Biochemist: How does a binder grip a surface crowded with carboxylates, where even the uncharged side chains are mostly polar?

Structural biologist: That is the problem at this site on the DUF2267 domain-containing protein from Halocatena marina. Aspartates and glutamates lie along helices and loops, mixed with glutamines, threonines, an arginine, a tyrosine and a histidine. All structures and binding changes here are computed, not measured in the lab.

Biochemist: The target sequence is: MNYEAFIQNVESRSDLDSRKEAVTAADTTLQTLSQRISRGEATNLAKRLPDELADSVTTDETESAEEFSADVFVERVQTYEQEHTTLDAAHAERHVQAVLESLSEAINRNEWRSVRSQLPSDYGSLYETN

The starting design, a 73-residue minibinder, is: SLEKEIKEIEEEIKMLVELAKEVEEEFDERIEKAGDGEKRKLKKAQKRVVFRIGNKIYRLKEKLKELEKKLKQ

Predicted structure:
Amino acid sequence: MNYEAFIQNVESRSDLDSRKEAVTAADTTLQTLSQRISRGEATNLAKRLPDELADSVTTDETESAEEFSADVFVERVQTYEQEHTTLDAAHAERHVQAVLESLSEAINRNEWRSVRSQLPSDYGSLYETN
Amino acid sequence: SLEKEIKEIEEEIKMLVELAKEVEEEFDERIEKAGDGEKRKLKKAQKRVVFRIGNKIYRLKEKLKELEKKLKQ
């Protein structure tokens, strides 16, 4: 997947008004994902991504995944958006959905299945939103 | 006391928010002055440092919620 195509997909799936906002939303969600999946899974995922996305999904260097629900995932993104970005944190769930749907389409079926295997079923609301 | 602990956490959150802004700005200046080859490395470092500060803020906010709930009981 090309980095610019990924960012365009994120922008088209959300209420984000610019490429810069889409990049920020992607970075924030992927950084939070790096906390939720194991370091081994994040490293494998990074090998399939453009460098810019790979850097974000490997931001958390801890070895073990932290376990938290989809609701907590959105809360972490919302907190980060509120404190460190100019994004509208009230729409954090939509930002997460746009990024995770874009990710699911950007990587092959086996790799997406591997990522999903580490996510509880309630995470379906974040990437099956058609 | 719970009230003193809450105040200390609120002050730490405020300090960390300001620290994150200062760190991000310092990196922005270094990135602007860097040659193209070093910009990516600096952007990666910026992401990691700001992310670690943000995680600490999130965890302090979680603890603050717990203490405020106890104070109302």
């Amino acid at each position: 997947m090309n980095y610019e195509a990924f960012i365009q997909n994120v922008e088209s799936r959300s209420d984000l008004d610019s490429r810069k906002e889409a990049v920020t939303a992607a970075d924030t969600t992927l950084q939070t994902l790096s906390q939720r999946i194991s370091r081994g899974e994040a490293t494998n995922l990074a090998k399939r991504l453009p460098d810019e996305l790979a850097d974000s999904v490997t931001t958390d260097e801890t070895e073990s995944a932290e376990e938290f629900s989809a609701d907590v995932f959105v809360e972490r993104v919302q907190t980060y958006e509120q404190e460190h970005t100019t994004l509208d944190a009230a729409h954090a769930e939509r930002h997460v959905q746009a990024v995770l749907e874009s990710l699911s389409e950007a990587i092959n079926r086996n790799e997406w299945r591997s990522v999903r295997s580490q996510l509880p079923s309630d995470y379906g609301s974040l990437y099956e939103t058609n | 006391s719970l009230e003193k602990e809450i105040k200390e956490i609120e002050e730490e959150i405020k300090m960390l928010v300001e620290l994150a802004k200062e760190v991000e700005e310092e990196f922005d200046e270094r990135i602007e002055k860097a040659g193209d080859g070093e910009k990516r490395k600096l952007k990666k470092a910026q992401k990691r440092v700001v992310f670690r500060i943000g995680n600490k803020i999130y965890r302090l906010k979680e603890k603050l919620k717990e203490l405020e709930k106890k104070l109302k009981q």

Each trial makes one substitution in the parent, meaning the best design so far. True or false: R40K is predicted to boost affinity.

Structural biologist: False; predicted affinity goes down. Arg40, on the binder's second helix, rests against the target's Asp51 and forms salt bridges with Asp51 and Asp55. The lysine variant has no reliable pose. Lysine keeps the charge, but may not span those carboxylates as arginine's broad guanidinium does.

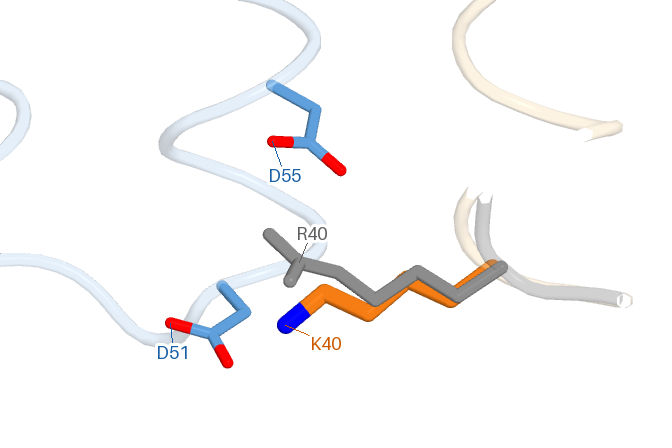
R40K overlaid on the parent's pose near target Asp51 and Asp55, with the old side chain gray, the new one orange and target residues blue. These views use one predicted model apiece and draw its polar contacts as dashes; the text goes by what most predictions agree on, which may be fewer bonds.

Biochemist: Tell me whether R40Y affects binding in the predictions.

Structural biologist: It seems to: binding weakens, and the placement is uncertain. Tyrosine offers a ring and a hydroxyl, but no charge to replace arginine's pairing with the target's aspartates.

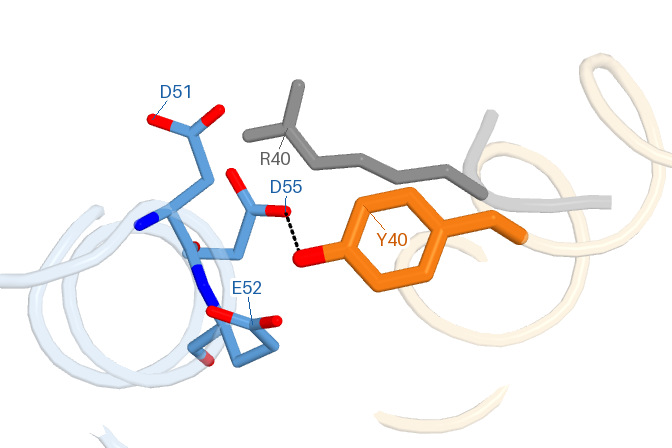
R40Y with target Asp51, Glu52 and Asp55.

Biochemist: Briefly: E62Y and predicted binding?

Structural biologist: Impairs it. Glu62, on the binder's second helix, lies near the target's Glu75, so removing its charge might look helpful. Yet the tyrosine variant docks without confidence, and the contacts don't explain the loss.

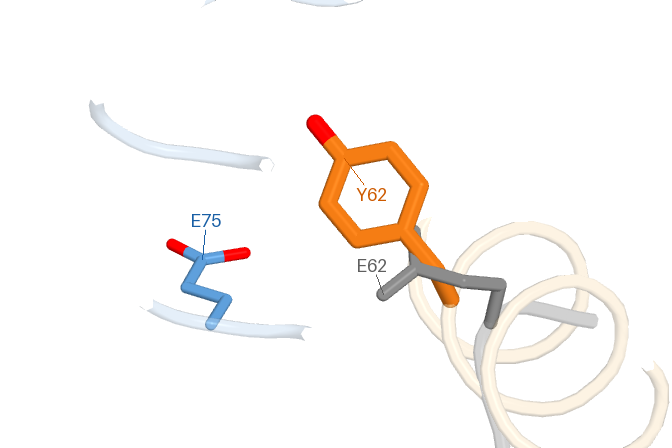
E62Y beside target Glu75.

Biochemist: How should A20S rank against the parent in predicted binding?

Structural biologist: About level. Ala20, on the binder's first helix, only grazes the target's His84. Serine adds a hydrogen bond to that histidine, but an exposed hydrogen bond may merely replace one with water. The starting design remains the parent.

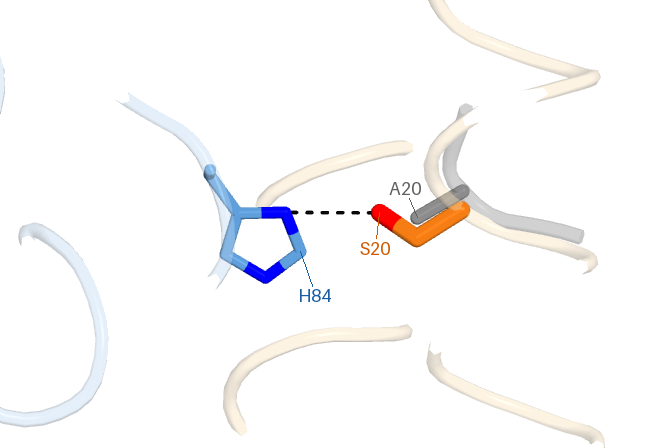
A20S beside target His84.

Biochemist: In which direction does K21F push predicted binding?

Structural biologist: Upward. Lys21, also on the binder's first helix, makes no lasting contact with the target, whereas phenylalanine lies against the target's His84. A flat, nonpolar ring plausibly suits the imidazole better than a flexible, charged chain does. Binder Glu62 also stops approaching target Glu75. K21F is carried forward.

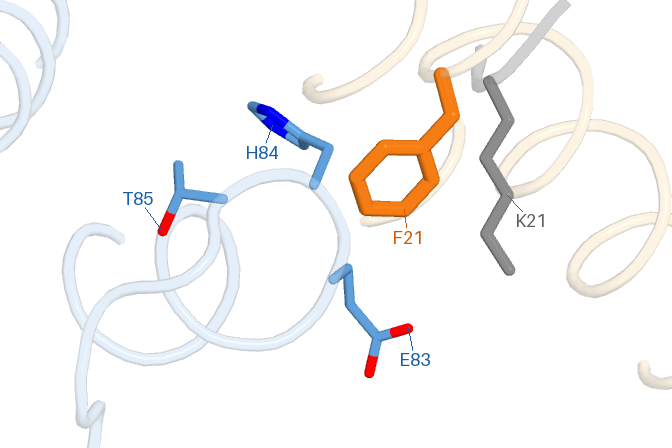
K21F with target Glu83, His84 and Thr85.

Biochemist: Describe the predicted binding consequence of K61S.

Structural biologist: Decline, and a steep one. Lys61, on the binder's second helix, leans on the target's Glu83 and forms a salt bridge with it. Serine is short and neutral, so it probably cannot stand in, and no dependable pose emerges.

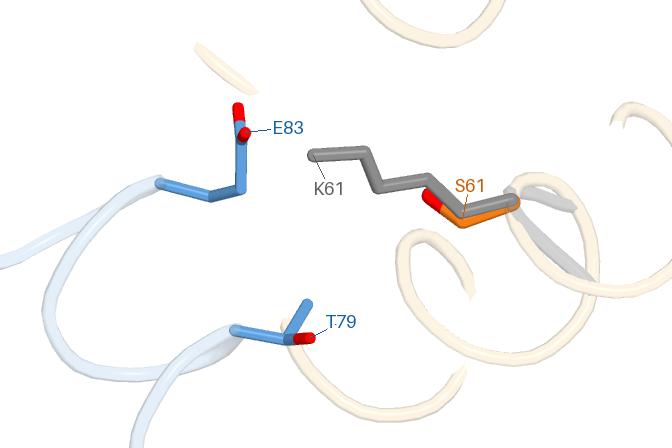
K61S superimposed on the parent's pose, with target Thr79 and Glu83.

Biochemist: True or false: K47Y is expected to raise affinity.

Structural biologist: False; expected affinity drops sharply. Lys47, on the binder's second helix, pairs with the target's Asp27 and hydrogen-bonds to its Ser56 and the backbone of its Glu52. That cluster of oxygens seems suited to an ammonium group rather than a bulky neutral ring. The variant's position is unresolved.

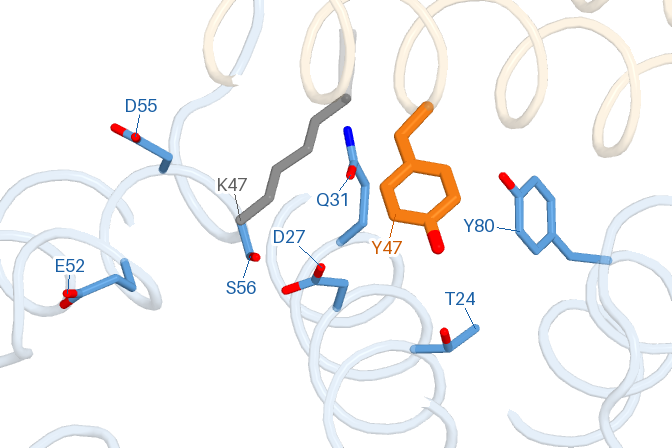
K47Y among target residues including Asp27, Glu52 and Ser56.

Biochemist: Does R59K affect modelled binding?

Structural biologist: It doesn't appear to. At this position on the binder's second helix, either residue forms a salt bridge with the target's Glu66 and sits near the like charge of its Arg76. Binder Glu62 returns to the vicinity of target Glu75, with no evident cost. Either cation seems adequate, and the parent keeps Arg59.

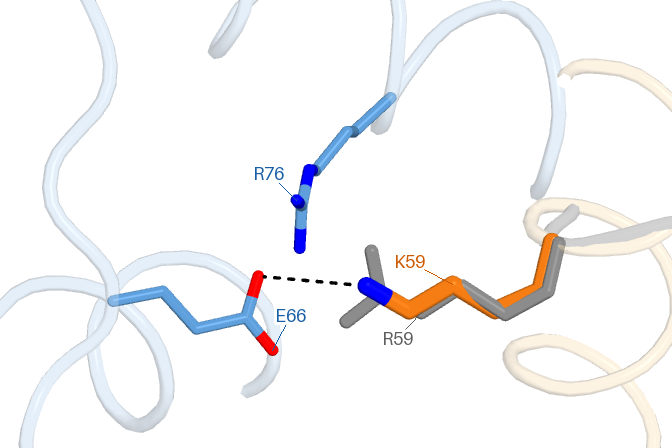
R59K with target Glu66 and Arg76.

Biochemist: What does K61R do to predicted binding?

Structural biologist: Impairs it badly. Arginine could in principle inherit lysine's salt bridge to the target's Glu83, but the variant finds no trustworthy pose. Charge alone is evidently insufficient here; lysine's length or smaller tip may matter too.

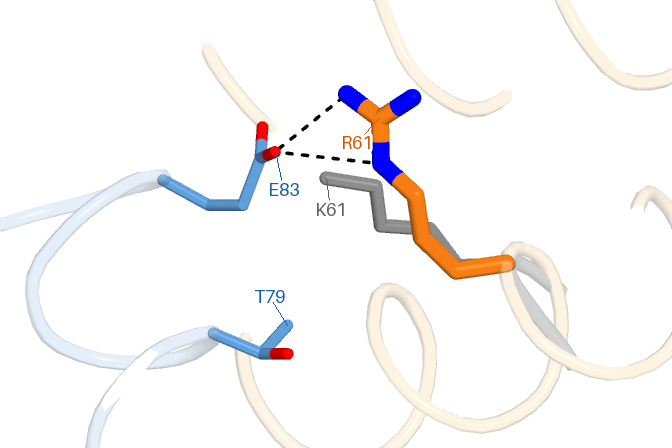
K61R with target Thr79 and Glu83.

Biochemist: Where does G54Y rank against the parent in predicted binding?

Structural biologist: Far above it. Gly54, on the binder's second helix, scarcely reaches the target's Tyr80 and His84. Tyrosine nestles against target Tyr80, Glu83 and His84 and hydrogen-bonds to the histidine, apparently filling space that glycine leaves empty. Binder Glu24 and Val50 also engage that histidine, while binder Phe51 leaves the target's loop at Thr59 and Asp60, and binder Lys47 loses its backbone hydrogen bond. G54Y joins K21F in the parent.

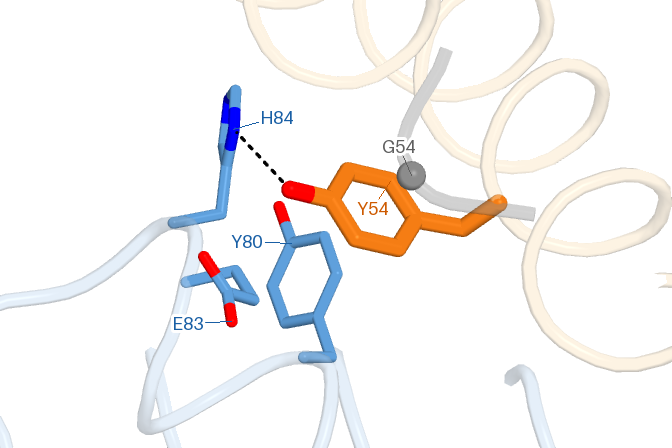
G54Y with target Tyr80, Glu83 and His84.

Biochemist: Which way does Y58Q move predicted binding?

Structural biologist: Steeply downward. Tyr58, one turn further along the binder's helix, lies against the target's Arg76 and Thr79 and hydrogen-bonds to the Arg76 backbone. Glutamine can make hydrogen bonds but lacks the ring's broad face, which may be why no convincing pose remains.

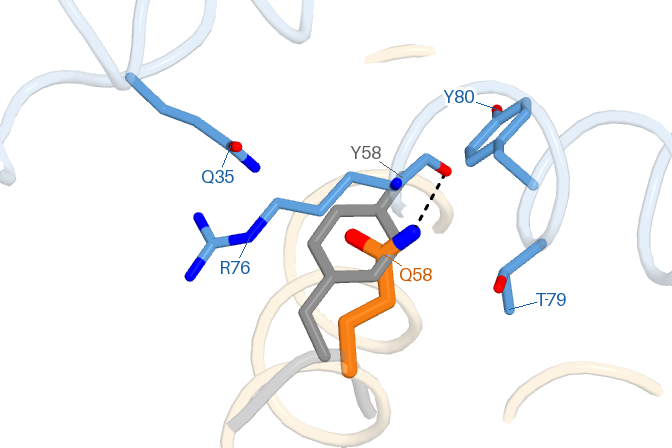
Y58Q with target Gln35, Arg76, Thr79 and Tyr80.

Biochemist: A verdict on the predicted effect of Y54R on binding?

Structural biologist: Decline, a large one. The binder gives up the ring that sits against target Tyr80, Glu83 and His84, and its docking becomes doubtful. Arginine might seem a natural partner for that glutamate, but the spot appears to favor an aromatic shape over added charge.

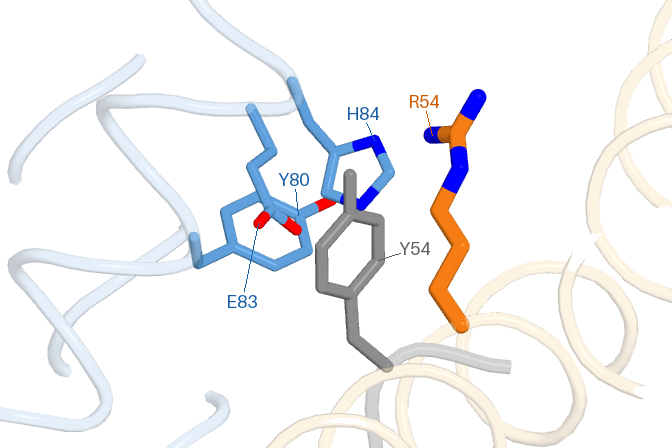
Y54R with target Tyr80, Glu83 and His84.

Biochemist: True or false: Y58K would boost predicted affinity.

Structural biologist: False; it falls a long way, with no reliable pose. Lysine removes the ring lying against target Arg76 and Thr79, and could also put a positive charge beside that arginine. An acidic target need not welcome cations everywhere.

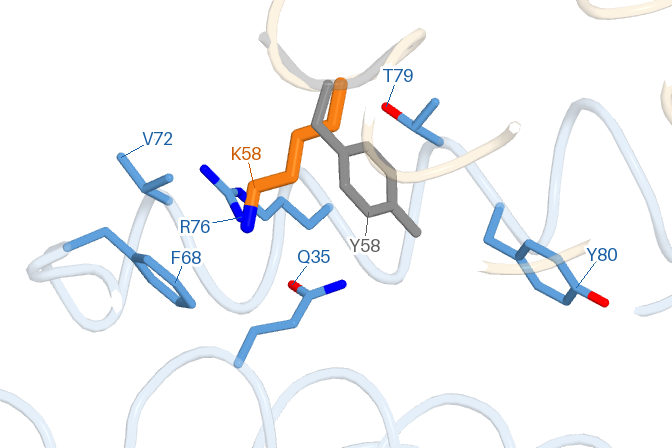
Y58K laid onto the parent's pose, with target residues including Arg76, Thr79 and Tyr80.

Biochemist: Tell me whether Y58F changes computed binding.

Structural biologist: It seems to: binding improves. Phenylalanine gives up the hydrogen bond to the target's Arg76 backbone, keeps contact with Arg76 and Thr79, and reaches target Tyr80. Binder Arg48 and Phe51 now touch target Thr59, although binder Arg59 nears the like charge of target Arg76. Together with the glutamine and lysine results, this suggests that the ring matters and the hydroxyl is dispensable. Y58F enters the parent.

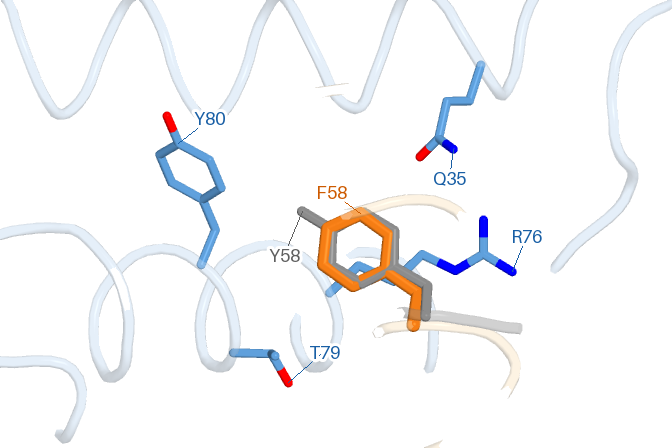
Y58F with target Gln35, Arg76, Thr79 and Tyr80.

Biochemist: Briefly: R40P and modelled binding?

Structural biologist: Impairs it severely. Proline keeps no stable contact with the target, so the salt bridges to its Asp51 and Asp55 vanish, and proline may also disturb the binder's helix. Binder Lys47 loses target Ser56, and binder Val17 and Phe21 lose target Glu83. New contacts, including a salt bridge from binder Arg52 to target Asp60, do not compensate.

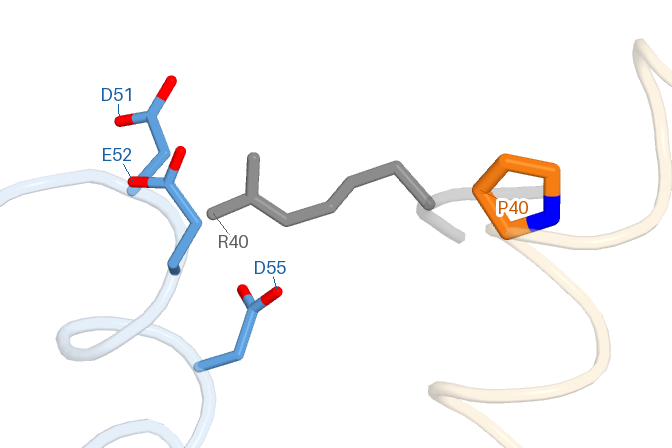
R40P with target Asp51, Glu52 and Asp55.

Biochemist: How should N55H rank against the parent in predicted binding?

Structural biologist: Below it. Asn55, on the binder's second helix, hydrogen-bonds to the target's Gln35. Histidine touches target Gln35 and Glu66 and hydrogen-bonds to the glutamate instead. Binder Phe51 trades target Thr59 for Tyr80, and binder Val17 leaves target Glu83. The larger ring may shift the fit, though the contacts give no clear cause.

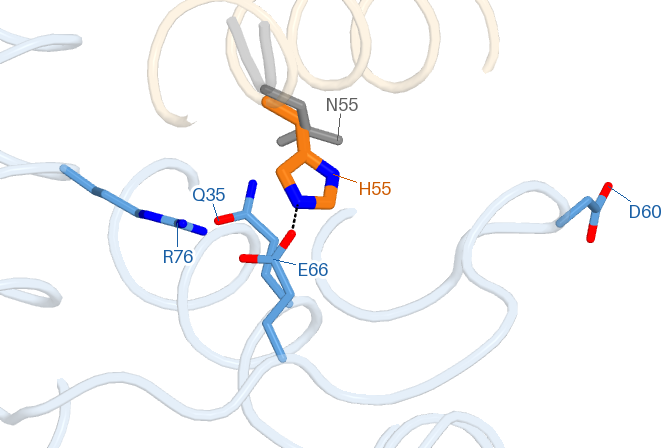
N55H with target Gln35, Asp60, Glu66 and Arg76.

Biochemist: In which direction does K61Q push expected binding?

Structural biologist: Far downward. In this parent, Lys61 rests on the target's Thr79 and pairs with its Glu83. Glutamine holds no consistent contact, and the binder adopts a different pose. It offers some length but no charge, which suggests that the salt bridge helps set the binder's position.

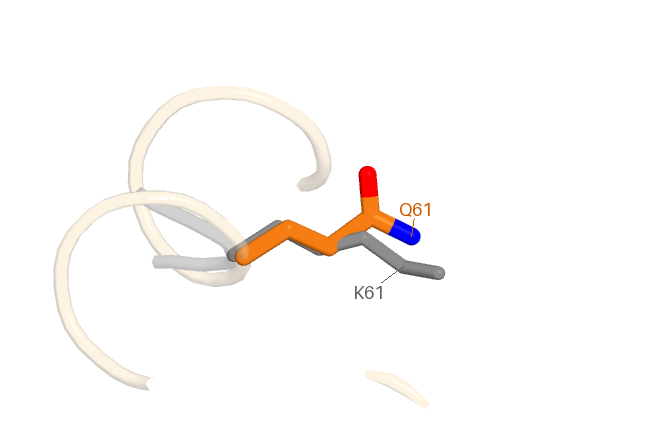
K61Q with the parent binder laid onto the new pose, where no target residue is close enough to draw.

Biochemist: Sum up the predicted binding consequence of K61P.

Structural biologist: Decline, again large. The binder docks differently, and proline replaces neither the contact with target Thr79 nor the salt bridge to target Glu83. Helix strain may contribute, but serine, arginine and glutamine also fare badly, so losing lysine itself is the simpler explanation.

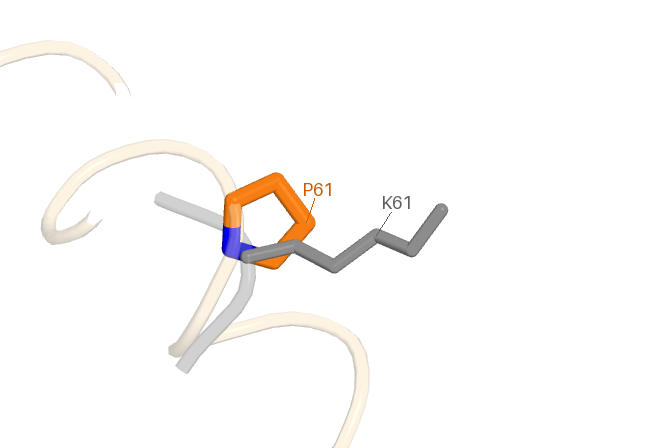
K61P with the parent binder overlaid on the new pose and no target residue within drawing range.

Biochemist: True or false: E22A is predicted to strengthen binding.

Structural biologist: False; it stays about level. Neither glutamate nor alanine at this position on the binder's first helix makes sustained contact with the target, so removing the charge apparently matters little. The parent keeps Glu22.

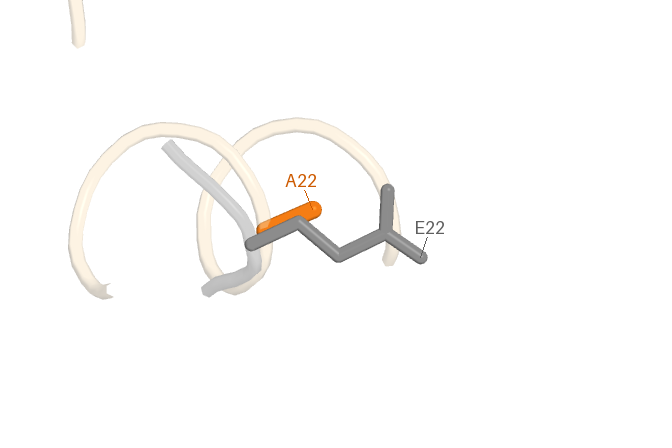
E22A, with no target residue near enough to be shown.

Biochemist: Which design comes out best overall?

Structural biologist: The one carrying K21F, G54Y and Y58F. Its predicted binding is far better than the starting design's, and its modelled interface is confident.

Its sequence is: SLEKEIKEIEEEIKMLVELAFEVEEEFDERIEKAGDGEKRKLKKAQKRVVFRIYNKIFRLKEKLKELEKKLKQ

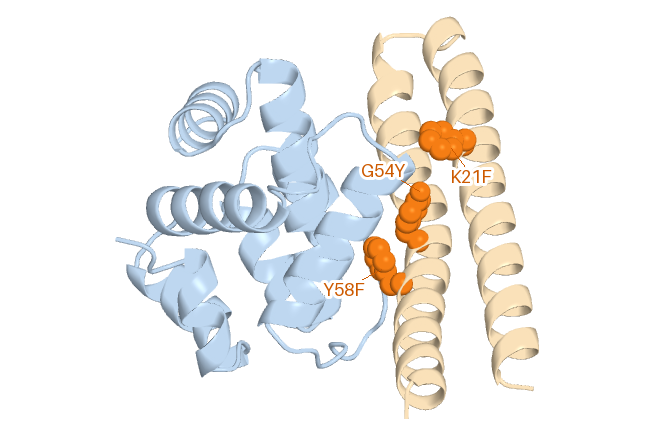
The whole final complex, with the target pale blue, the binder pale orange and the side chains that differ from the start as orange spheres.

Biochemist: So what does this target want from a binder?

Structural biologist: The predictions favor aromatic rings along the target's helix from Arg76 to His84. The binder's Phe21 covers target Glu83 and His84, its Tyr54 meets those residues and Tyr80, and its Phe58 lies on target Arg76, Thr79 and Tyr80.

They also favor particular cations facing the target's acids: binder Arg40 for Asp51 and Asp55, Lys47 for Asp27, and Lys61 for Glu83. Binder position 59, facing target Glu66, accepts arginine or lysine. The small amide of binder Asn55 is preferred to histidine opposite target Gln35. Binder Phe51, against target Gln31, Gln35 and Thr59, and binder Arg48, paired with target Glu61, also support the modelled interface, though no trial tests them.

The predictions argue against removing the charges at binder positions 40, 47 and 61, exchanging arginine and lysine at 40 or 61, putting tyrosine at 62, or replacing the rings at 54 and 58 with flexible polar chains. What they favor is a set of well-fitted rings, flanked by cations whose shape as well as charge matches the target's carboxylates.